# Side-chain recognition between a minibinder and Rpo11

The target was DNA-directed RNA polymerase subunit Rpo11 from a Nitrososphaerales archaeon.

Target sequence: MMPNYLSKKDDVLEVRFVNEDIALADILHHELLKDEKVIFAGVAPSHPLLAENKLIIQSKGDPTKILLRSVERALATIKEMLDKTESILGKRGV

Starting binder sequence: NKERKKIKKIIIVIMIQIIAPLLKLILALLKIFEKEGDEEIVKEIEKLAEKYEKKEEELRKEVSDEEYKMGMKIARALYKIFSKNN

This is the structural model for those sequences.
């Protein structure tokens, strides 16, 4: 069964996030806004008690490809941040 | 100092929690394209996602819910600052 958190229709892709993933939606929204092919990117909260969020992407071209490259940029950035933070915490010394 | 080390540790926990779902999202998107020859890459990404999910579960126990919420706000802000420099 296809993951129900991905829904695509024409040039619009929707990604559903559970409450633990609000930072993920925020980060991806940030990356999407840098992409010149993106017509619209927004996070729409669902019901407050359900703790569910939805990332909506409308783009020129295939929004699935645009999301993929945004996720790749986010991962690279997070890994770089993690590496730098771990280095500062003294993994090199006493 | 101890307070700064604690905050940095909390930030590390949060960043690891973000990596696992990013890897899972990459897997889902790659499967939509269903390219031949991607099987080995998909399996490697699956292994990485499992590794980080396990690390997330272990490290989550080391922070309180209040520390987690604070760390999440800080990590989101740091992400935006860090990504501007790249």
């Amino acid at each position: 069964m296809m993951p129900n958190y991905l829904s695509k229709k024409d040039d619009v892709l929707e990604v559903r996030f559970v409450n633990e993933d609000i930072a993920l939606a925020d980060i991806l929204h940030h990356e999407l806004l840098k992409d010149e092919k993106v017509i619209f990117a927004g996070v729409a909260p669902s019901h407050p008690l359900l703790a569910e969020n939805k990332l909506i992407i409308q783009s020129k071209g295939d929004p699935t490809k645009i999301l993929l490259r945004s996720v790749e940029r986010a991962l690279a950035t997070i890994k770089e941040m993690l590496d730098k933070t771990e280095s500062i915490l003294g993994k090199r010394g006493v | 100092n101890k307070e700064r080390k604690k905050i940095k540790k909390i930030i590390i926990v949060i960043m690891i929690q973000i990596i696992a779902p990013l890897l899972k999202l990459i897997l889902a998107l790659l499967k939509i394209f269903e390219k031949e020859g991607d099987e080995e890459i998909v399996k490697e990404i699956e292994k990485l996602a499992e590794k980080y999910e396990k690390k997330e579960e272990e490290l989550r126990k080391e922070v309180s819910d209040e520390e987690y919420k604070m760390g999440m706000k800080i990590a989101r802000a740091l992400y935006k600052i860090f990504s501007k420099n790249n």

All structures and binding effects described here were predicted by a model, and experiments might show something different.

## 1. L25→D, R76→Y and F82→M

The first step combined L25→D in the binder's first helix with R76→Y and F82→M in its third, and the modelled interface deteriorated sharply. Binder L25 had rested against target V71, whereas the aspartate lay beside target M2, P3 and L24 in a shifted pose. Binder Y76 could not keep the arginine's salt bridge to target D26. A charge among nonpolar groups and a lost ion pair were both plausible costs. The starting design was retained.

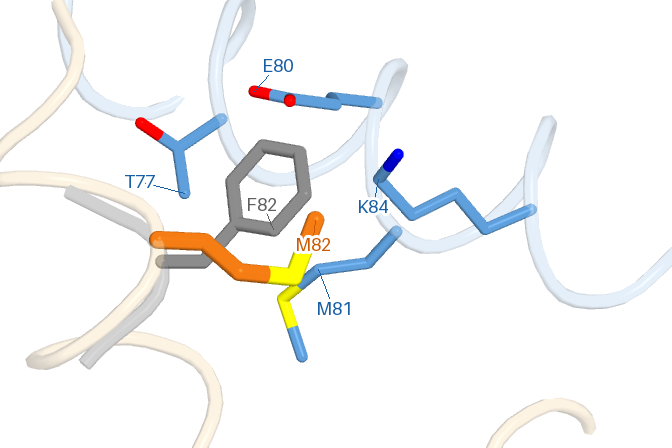
F82→M near target T77, E80, M81 and K84, with the old side chain in gray, the new one in orange and target residues in blue. Dashes in these pictures mark polar contacts in a single prediction; the text follows the consensus of the predictions, so the two can differ.

## 2. L25→R

Made alone, L25→R caused a large deterioration of the modelled interface and was discarded. The arginine left target V71 for L24 and a salt bridge with E20. The binder shifted, and its I12 and I16 lost contact with target L82. The new ion pair apparently could not replace the nonpolar fit of leucine.

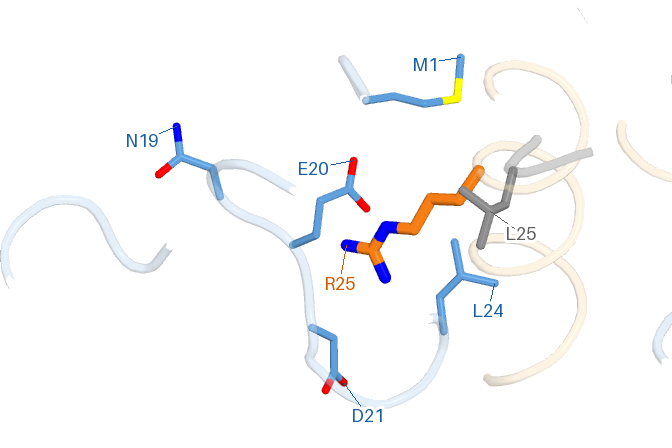
L25→R near target E20, D21 and L24, with the old binder laid onto the new pose.

## 3. L22→I, Y52→R and S83→H

With L22→I in the first helix, Y52→R in the second and S83→H in the terminal loop, the modelled interface deteriorated greatly. Binder L22 had nestled among target L24, V71, A74 and L75, Y52 had grazed target K79, and S83 had hydrogen-bonded to target H30. The edited binder could not be placed reliably, so no new contacts were available to explain the result. The starting design remained the best design so far.

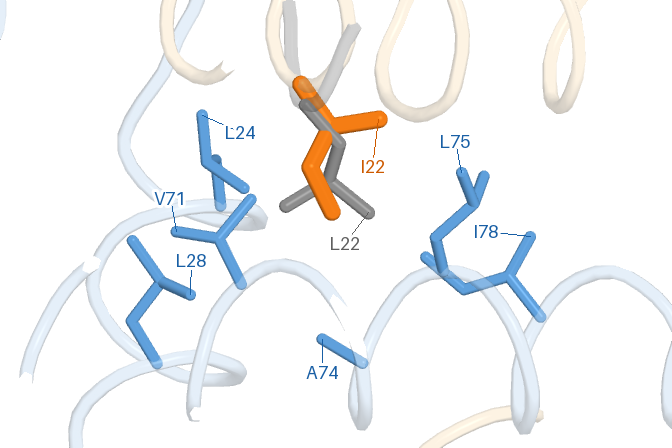
L22→I shown with target L24, V71, A74 and L75.

## 4. Q17→K

The edit Q17→K, in the first helix, improved the modelled interface. The glutamine had had no lasting partner, while the lysine formed salt bridges with target E20 and D21. A long, positively charged side chain probably suited this acidic loop because it added attraction without giving up an existing nonpolar contact. The edit was carried forward.

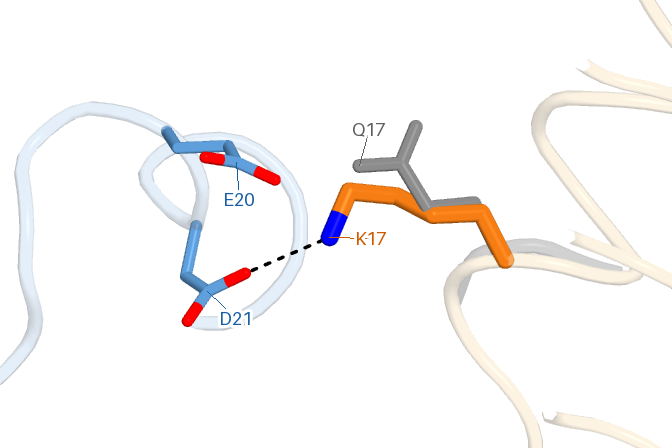
Q17→K beside target E20 and D21.

## 5. K17→H, F82→I and S83→Q

This step joined K17→H to F82→I and S83→Q, and the modelled interface deteriorated severely. The histidine, shorter and usually uncharged, touched target D21 without forming salt bridges. Binder I82 lost the phenylalanine's hold on target T77, E80, M81 and K84, and Q83 lost the hydrogen bonds to target H30 and K34. The pose also moved, bringing binder E36 near the like charge of target D62. Any of these changes could have contributed, and the edits were dropped.

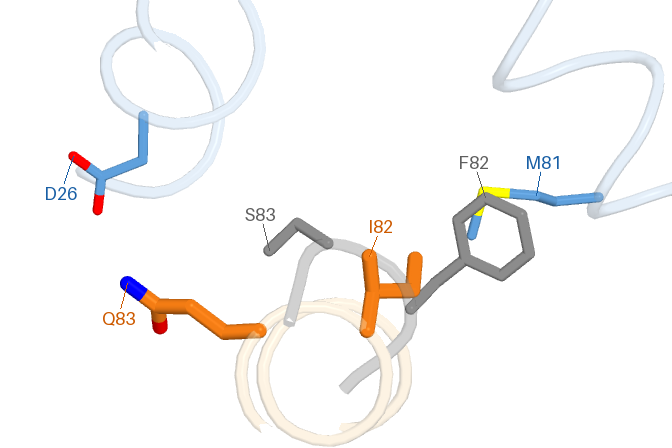
F82→I and S83→Q with target D26 and M81, the old binder overlaid on the new pose.

## 6. P21→F and K84→P

The modelled interface improved after P21→F in the first helix and K84→P in the terminal loop. Binder P21 had touched only target L24, but the larger aromatic ring also reached F17 and E20. Binder position 84, previously unengaged, made a backbone hydrogen bond to target K34, and neighbouring S83 gained a hydrogen bond to target E31. Fuller packing, removal of a proline from a helix and a stiffer loop were all possible reasons. Both edits entered the best design so far.

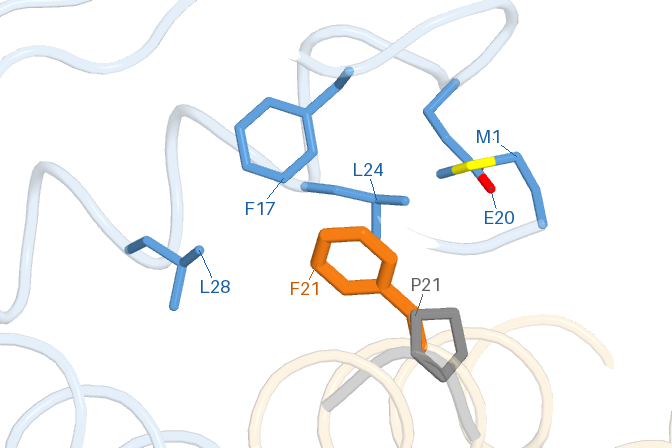
P21→F among target M1, F17, E20, L24 and L28.

## 7. A28→Q

A28→Q, in the first helix, left the modelled interface essentially unchanged. The alanine had only brushed target P3 and L6, while the glutamine lay against target N4 and hydrogen-bonded to its backbone. Such a bond may have done little more than replace bonds to water. Alanine was kept.

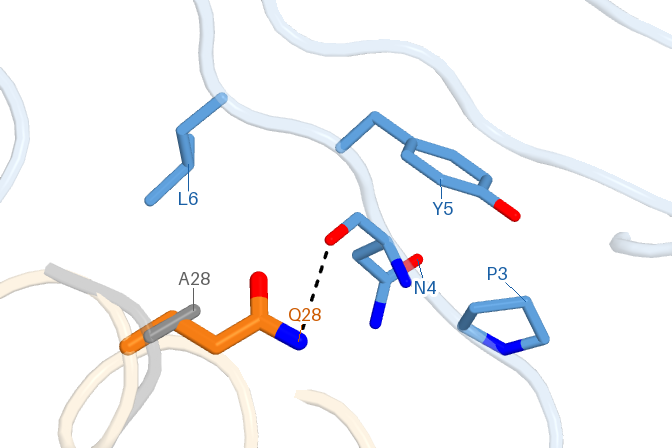
A28→Q beside target P3, N4, Y5 and L6.

## 8. M15→L, L23→R and L29→Y

When the first helix received M15→L, L23→R and L29→Y, the modelled interface deteriorated sharply. In a shifted pose, binder L15 retained target I78 but lost M81 and L82, and the arginine found no stable partner. Binder Y29 hydrogen-bonded to the backbone of target K65 but gave up L6, L67 and L68. Lost nonpolar packing seemed a likely cause, though no single edit could be blamed, and none was kept.

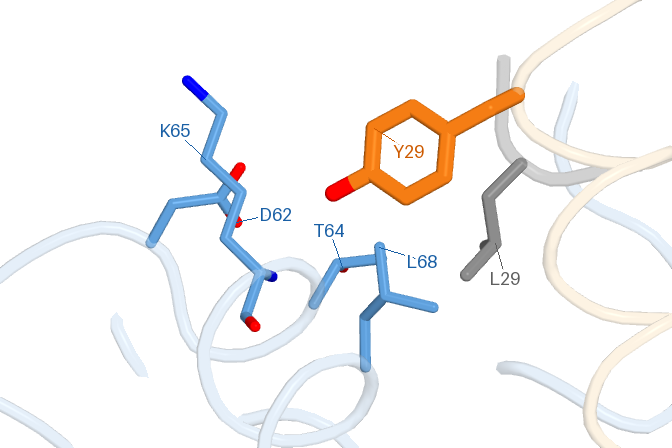
L29→Y near target D62, T64, K65 and L68, with the old binder laid onto the new pose.

## 9. E46→K and I81→K

Pairing E46→K in the second helix with I81→K in the third made the modelled interface deteriorate greatly. Neither position held a steady contact with the target before or after, so direct contacts did not explain this. The pose nevertheless moved, separating binder I12 from target L82 and T85. Added positive charge or altered packing within the binder may have acted indirectly. Both edits were discarded.

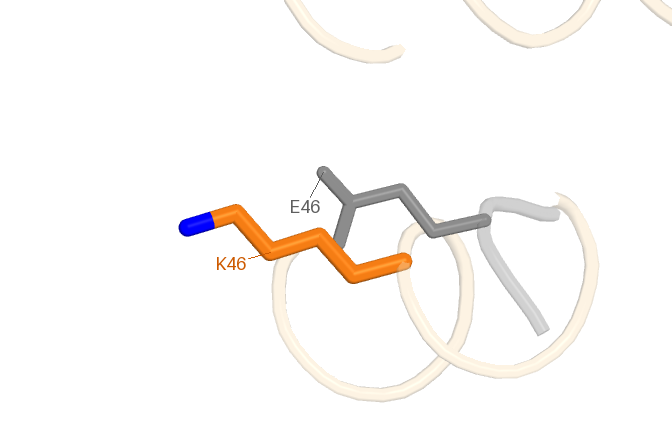
E46→K with the old binder laid onto the new pose and no target residue close enough to be drawn.

## 10. L22→M, K24→R and K69→Q

After L22→M and K24→R in the first helix and K69→Q in the third, the modelled interface stayed about the same. The methionine preserved contact with target V71, A74 and L75 and extended to L28. Binder R24 merely skimmed target M2, and position 69 remained unengaged. The nonpolar site apparently accepted a more flexible occupant, but the best design so far did not change.

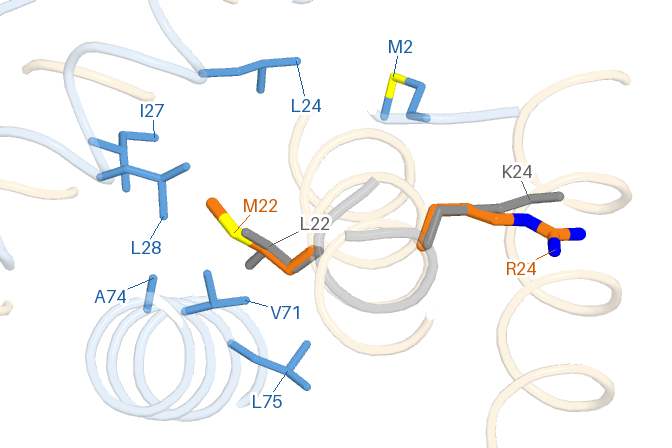
L22→M and K24→R with target M2, L28, V71, A74 and L75.

## 11. F21→M and L22→F

The adjacent edits F21→M and L22→F had little net effect on the modelled interface. Binder M21 kept target L24 but lost F17 and E20, while binder F22 added target L24, I27 and L28 to the leucine's former partners. Moving the aromatic ring one position along may have traded one patch of contact for another. Neither edit was adopted.

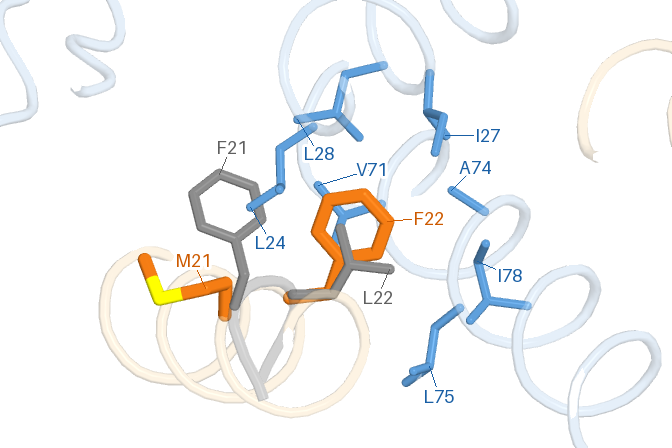
L22→F and F21→M near target L24, I27, L28, V71, A74 and L75.

## 12. L22→M, A28→V and R76→Q

With L22→M, A28→V and R76→Q, the modelled interface again held roughly steady. The methionine reached target L28 as before, and the valine settled against target M2 and P3. Binder Q76 stayed beside target A23 and D26, exchanging the salt bridge for a hydrogen bond. The charge at this position therefore looked dispensable, unless the added packing masked its loss. These edits were not carried forward.

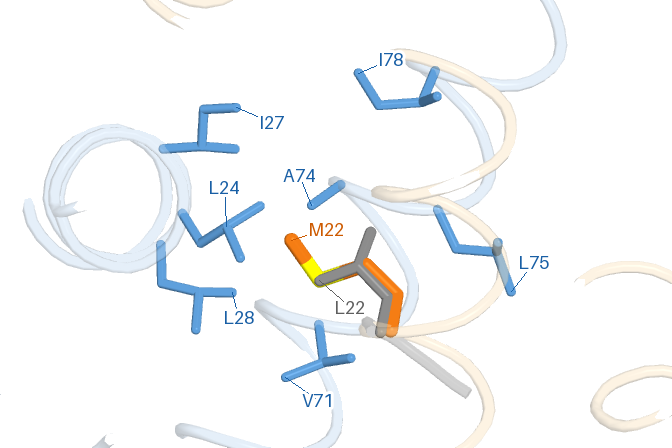
L22→M among target L28, V71, A74, L75 and I78.

## 13. F21→R and K80→Y

F21→R, together with K80→Y in the third helix, produced no clear change in the modelled interface. The arginine exchanged the ring's contacts with target F17, E20 and L24 for a salt bridge to D21. Binder Y80 remained against target H30 but lacked the lysine's salt bridge to D26. The target's acidic loop seemed to offer binder position 21 an alternative to aromatic packing. The design from step 6 remained the best design so far.

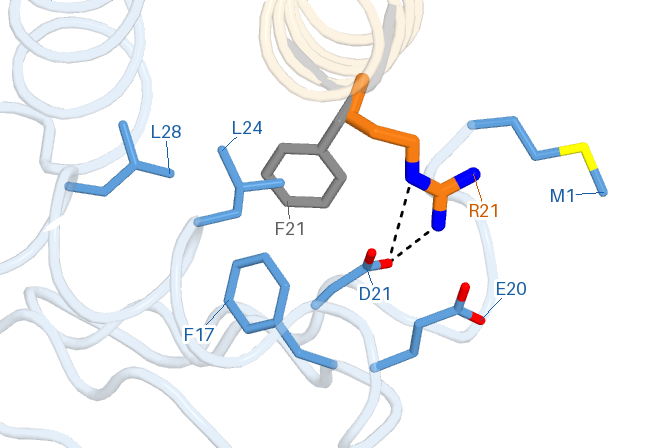
F21→R near target F17, E20, D21 and L24.

## 14. K8→L, A20→S and K80→A

This step placed K8→L and A20→S in the first helix and K80→A in the third, and the modelled interface improved. Binder L8 touched target T85 as well as L89, and binder K5 and K9 also came against target L89. Binder S20, like the alanine before it, had no steady partner. Binder A80 only grazed target H30, and the salt bridges from binder positions 76 and 80 to target D26 both disappeared.

Leucine plausibly suited the nonpolar end of the target's last helix better than lysine had, although its contribution was not isolated. All three edits were carried forward.

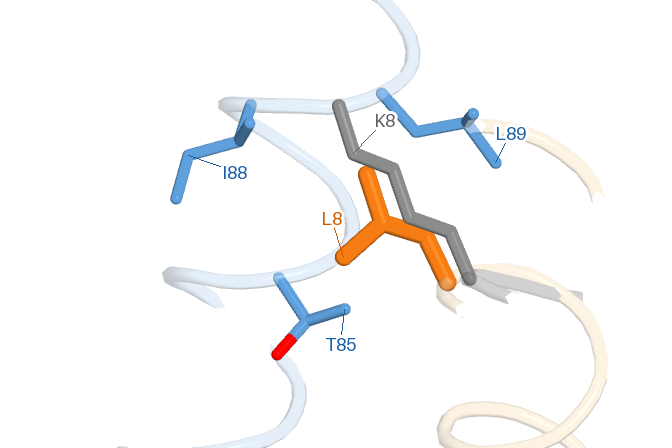
K8→L beside target T85, I88 and L89.

## 15. I19→A and F82→V

The modelled interface deteriorated with I19→A in the first helix and F82→V in the third. The isoleucine had sat against target L75 and I78, which alanine could scarcely reach. The valine kept target M81 and picked up T77, but lost E80 and K84. Both edits reduced nonpolar bulk, probably loosening the fit along the target's last helix, and neither was kept.

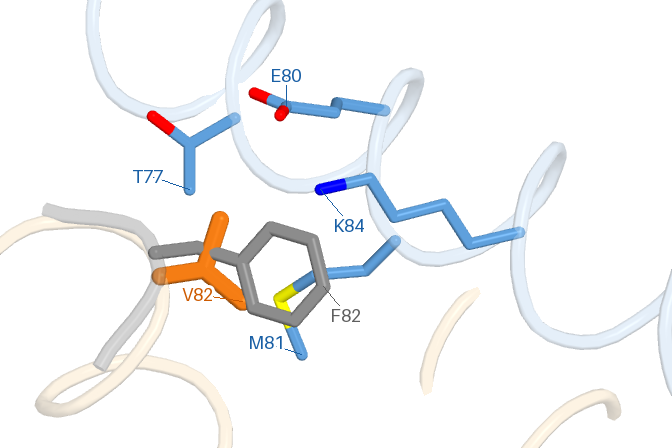
F82→V near target T77, E80, M81 and K84.

## 16. I19→M and F21→M

Introducing I19→M and F21→M also made the modelled interface deteriorate. Binder M19 retained target L75 and I78 and added K79. Binder M21 touched target M1, D21 and L24 but surrendered M2, F17, E20 and L28. The same edit had been tolerated in step 11, where a neighbouring phenylalanine may have compensated, although a cost from I19→M could not be excluded. The pair was dropped.

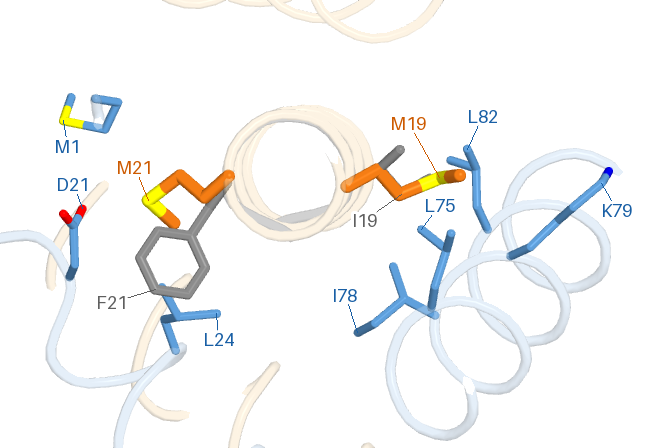
F21→M and I19→M with target M1, D21, L24, L75, I78 and K79.

## 17. K5→R, Y79→F and F82→M

K5→R in the first helix, with Y79→F and F82→M in the third, left the modelled interface much as it was. The arginine added a hydrogen bond to the backbone of target L89. Binder F79 lost the hydrogen bond to target E31 but preserved the ring's broad contacts, including I27, H30, I78 and M81. Binder M82 still met target E80, M81 and K84. At binder position 79, the ring appeared to matter more than the hydroxyl. None of the edits was adopted.

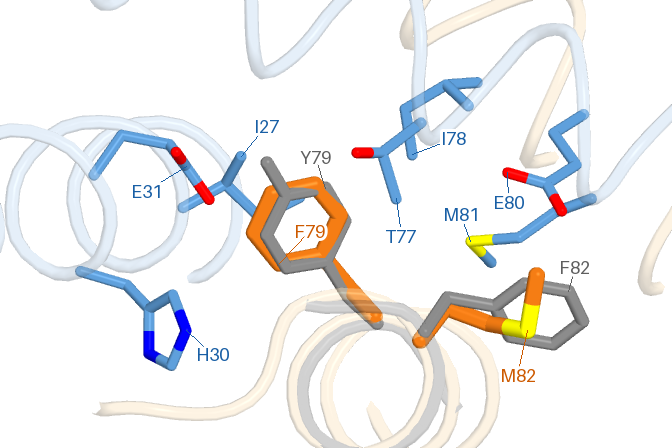
Y79→F and F82→M among target I27, H30, E31, T77, I78, E80 and M81.

## 18. I11→Q and I26→V

Little changed in the modelled interface after I11→Q and I26→V, both in the first helix. Binder I11 had only brushed target T85, so an unengaged glutamine probably gave up little. The smaller valine still reached target L68 and V71, preserving the nonpolar match there. The best design so far was retained.

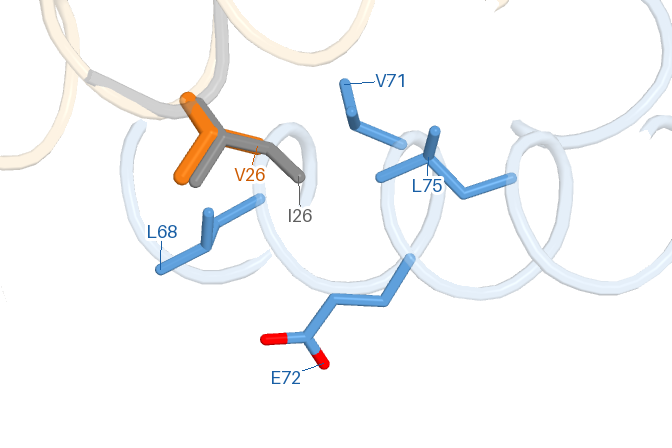
I26→V beside target L68, V71, E72 and L75.

## 19. M15→W and L22→F

With M15→W and L22→F, the modelled interface was about the same. The tryptophan kept target I78, M81 and L82 and hydrogen-bonded to T85, while the phenylalanine added target I27 and L28. Nearby, binder F21, K24 and L25 lost contact with target L28, M2 and P3, respectively. The larger rings fitted, but these losses may have offset their gains, and they were not kept.

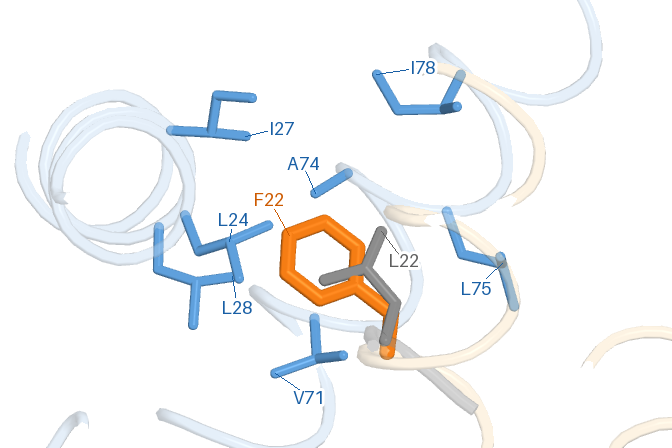
L22→F among target I27, L28, V71, A74 and L75.

## The resulting design

The best design overall came from step 14 and carried K8→L, Q17→K, A20→S, P21→F, K80→A and K84→P. Its modelled interface was predicted with confidence and had improved greatly over the start.

Final binder sequence: NKERKKILKIIIVIMIKIISFLLKLILALLKIFEKEGDEEIVKEIEKLAEKYEKKEEELRKEVSDEEYKMGMKIARALYAIFSPNN

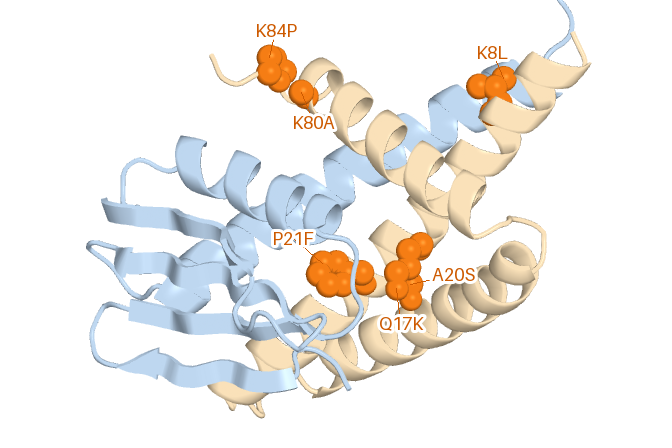
The whole final complex, with the target in pale blue, the binder in pale orange and side chains that differ from the start as orange spheres.

## What the target wanted from a binder

The predictions favored a long nonpolar face on the binder's first helix. Binder L8, I12, M15, I18, I19, L22, L25, I26, L29 and F33 followed the target's last helix from T64 to L89. Size had some latitude: designs with tryptophan at 15, methionine or phenylalanine at 22, or valine at 26 fared about as well.

Beside that face, the predictions favored lysine at binder position 17, opposite target E20 and D21, the only improvement traced to a single edit. They also favored phenylalanine at 21, against target F17 and L24, in combination with proline at 84, in a loop hydrogen-bonded to target H30, E31 and K34. The binder's third helix contributed an aromatic ring at 79 and a large nonpolar side chain, phenylalanine or methionine, at 82. Salt bridges to target D26 were not required.

The clearest thing to avoid was a charge at binder position 25. Combined edits also cast doubt on alanine at 19, tyrosine at 29, isoleucine or valine at 82, replacement of S83, and lysines at 46 and 81. Extra bulk or an extra hydrogen bond often brought no predicted gain, and every step that shifted the binder's pose came with a large deterioration of the modelled interface.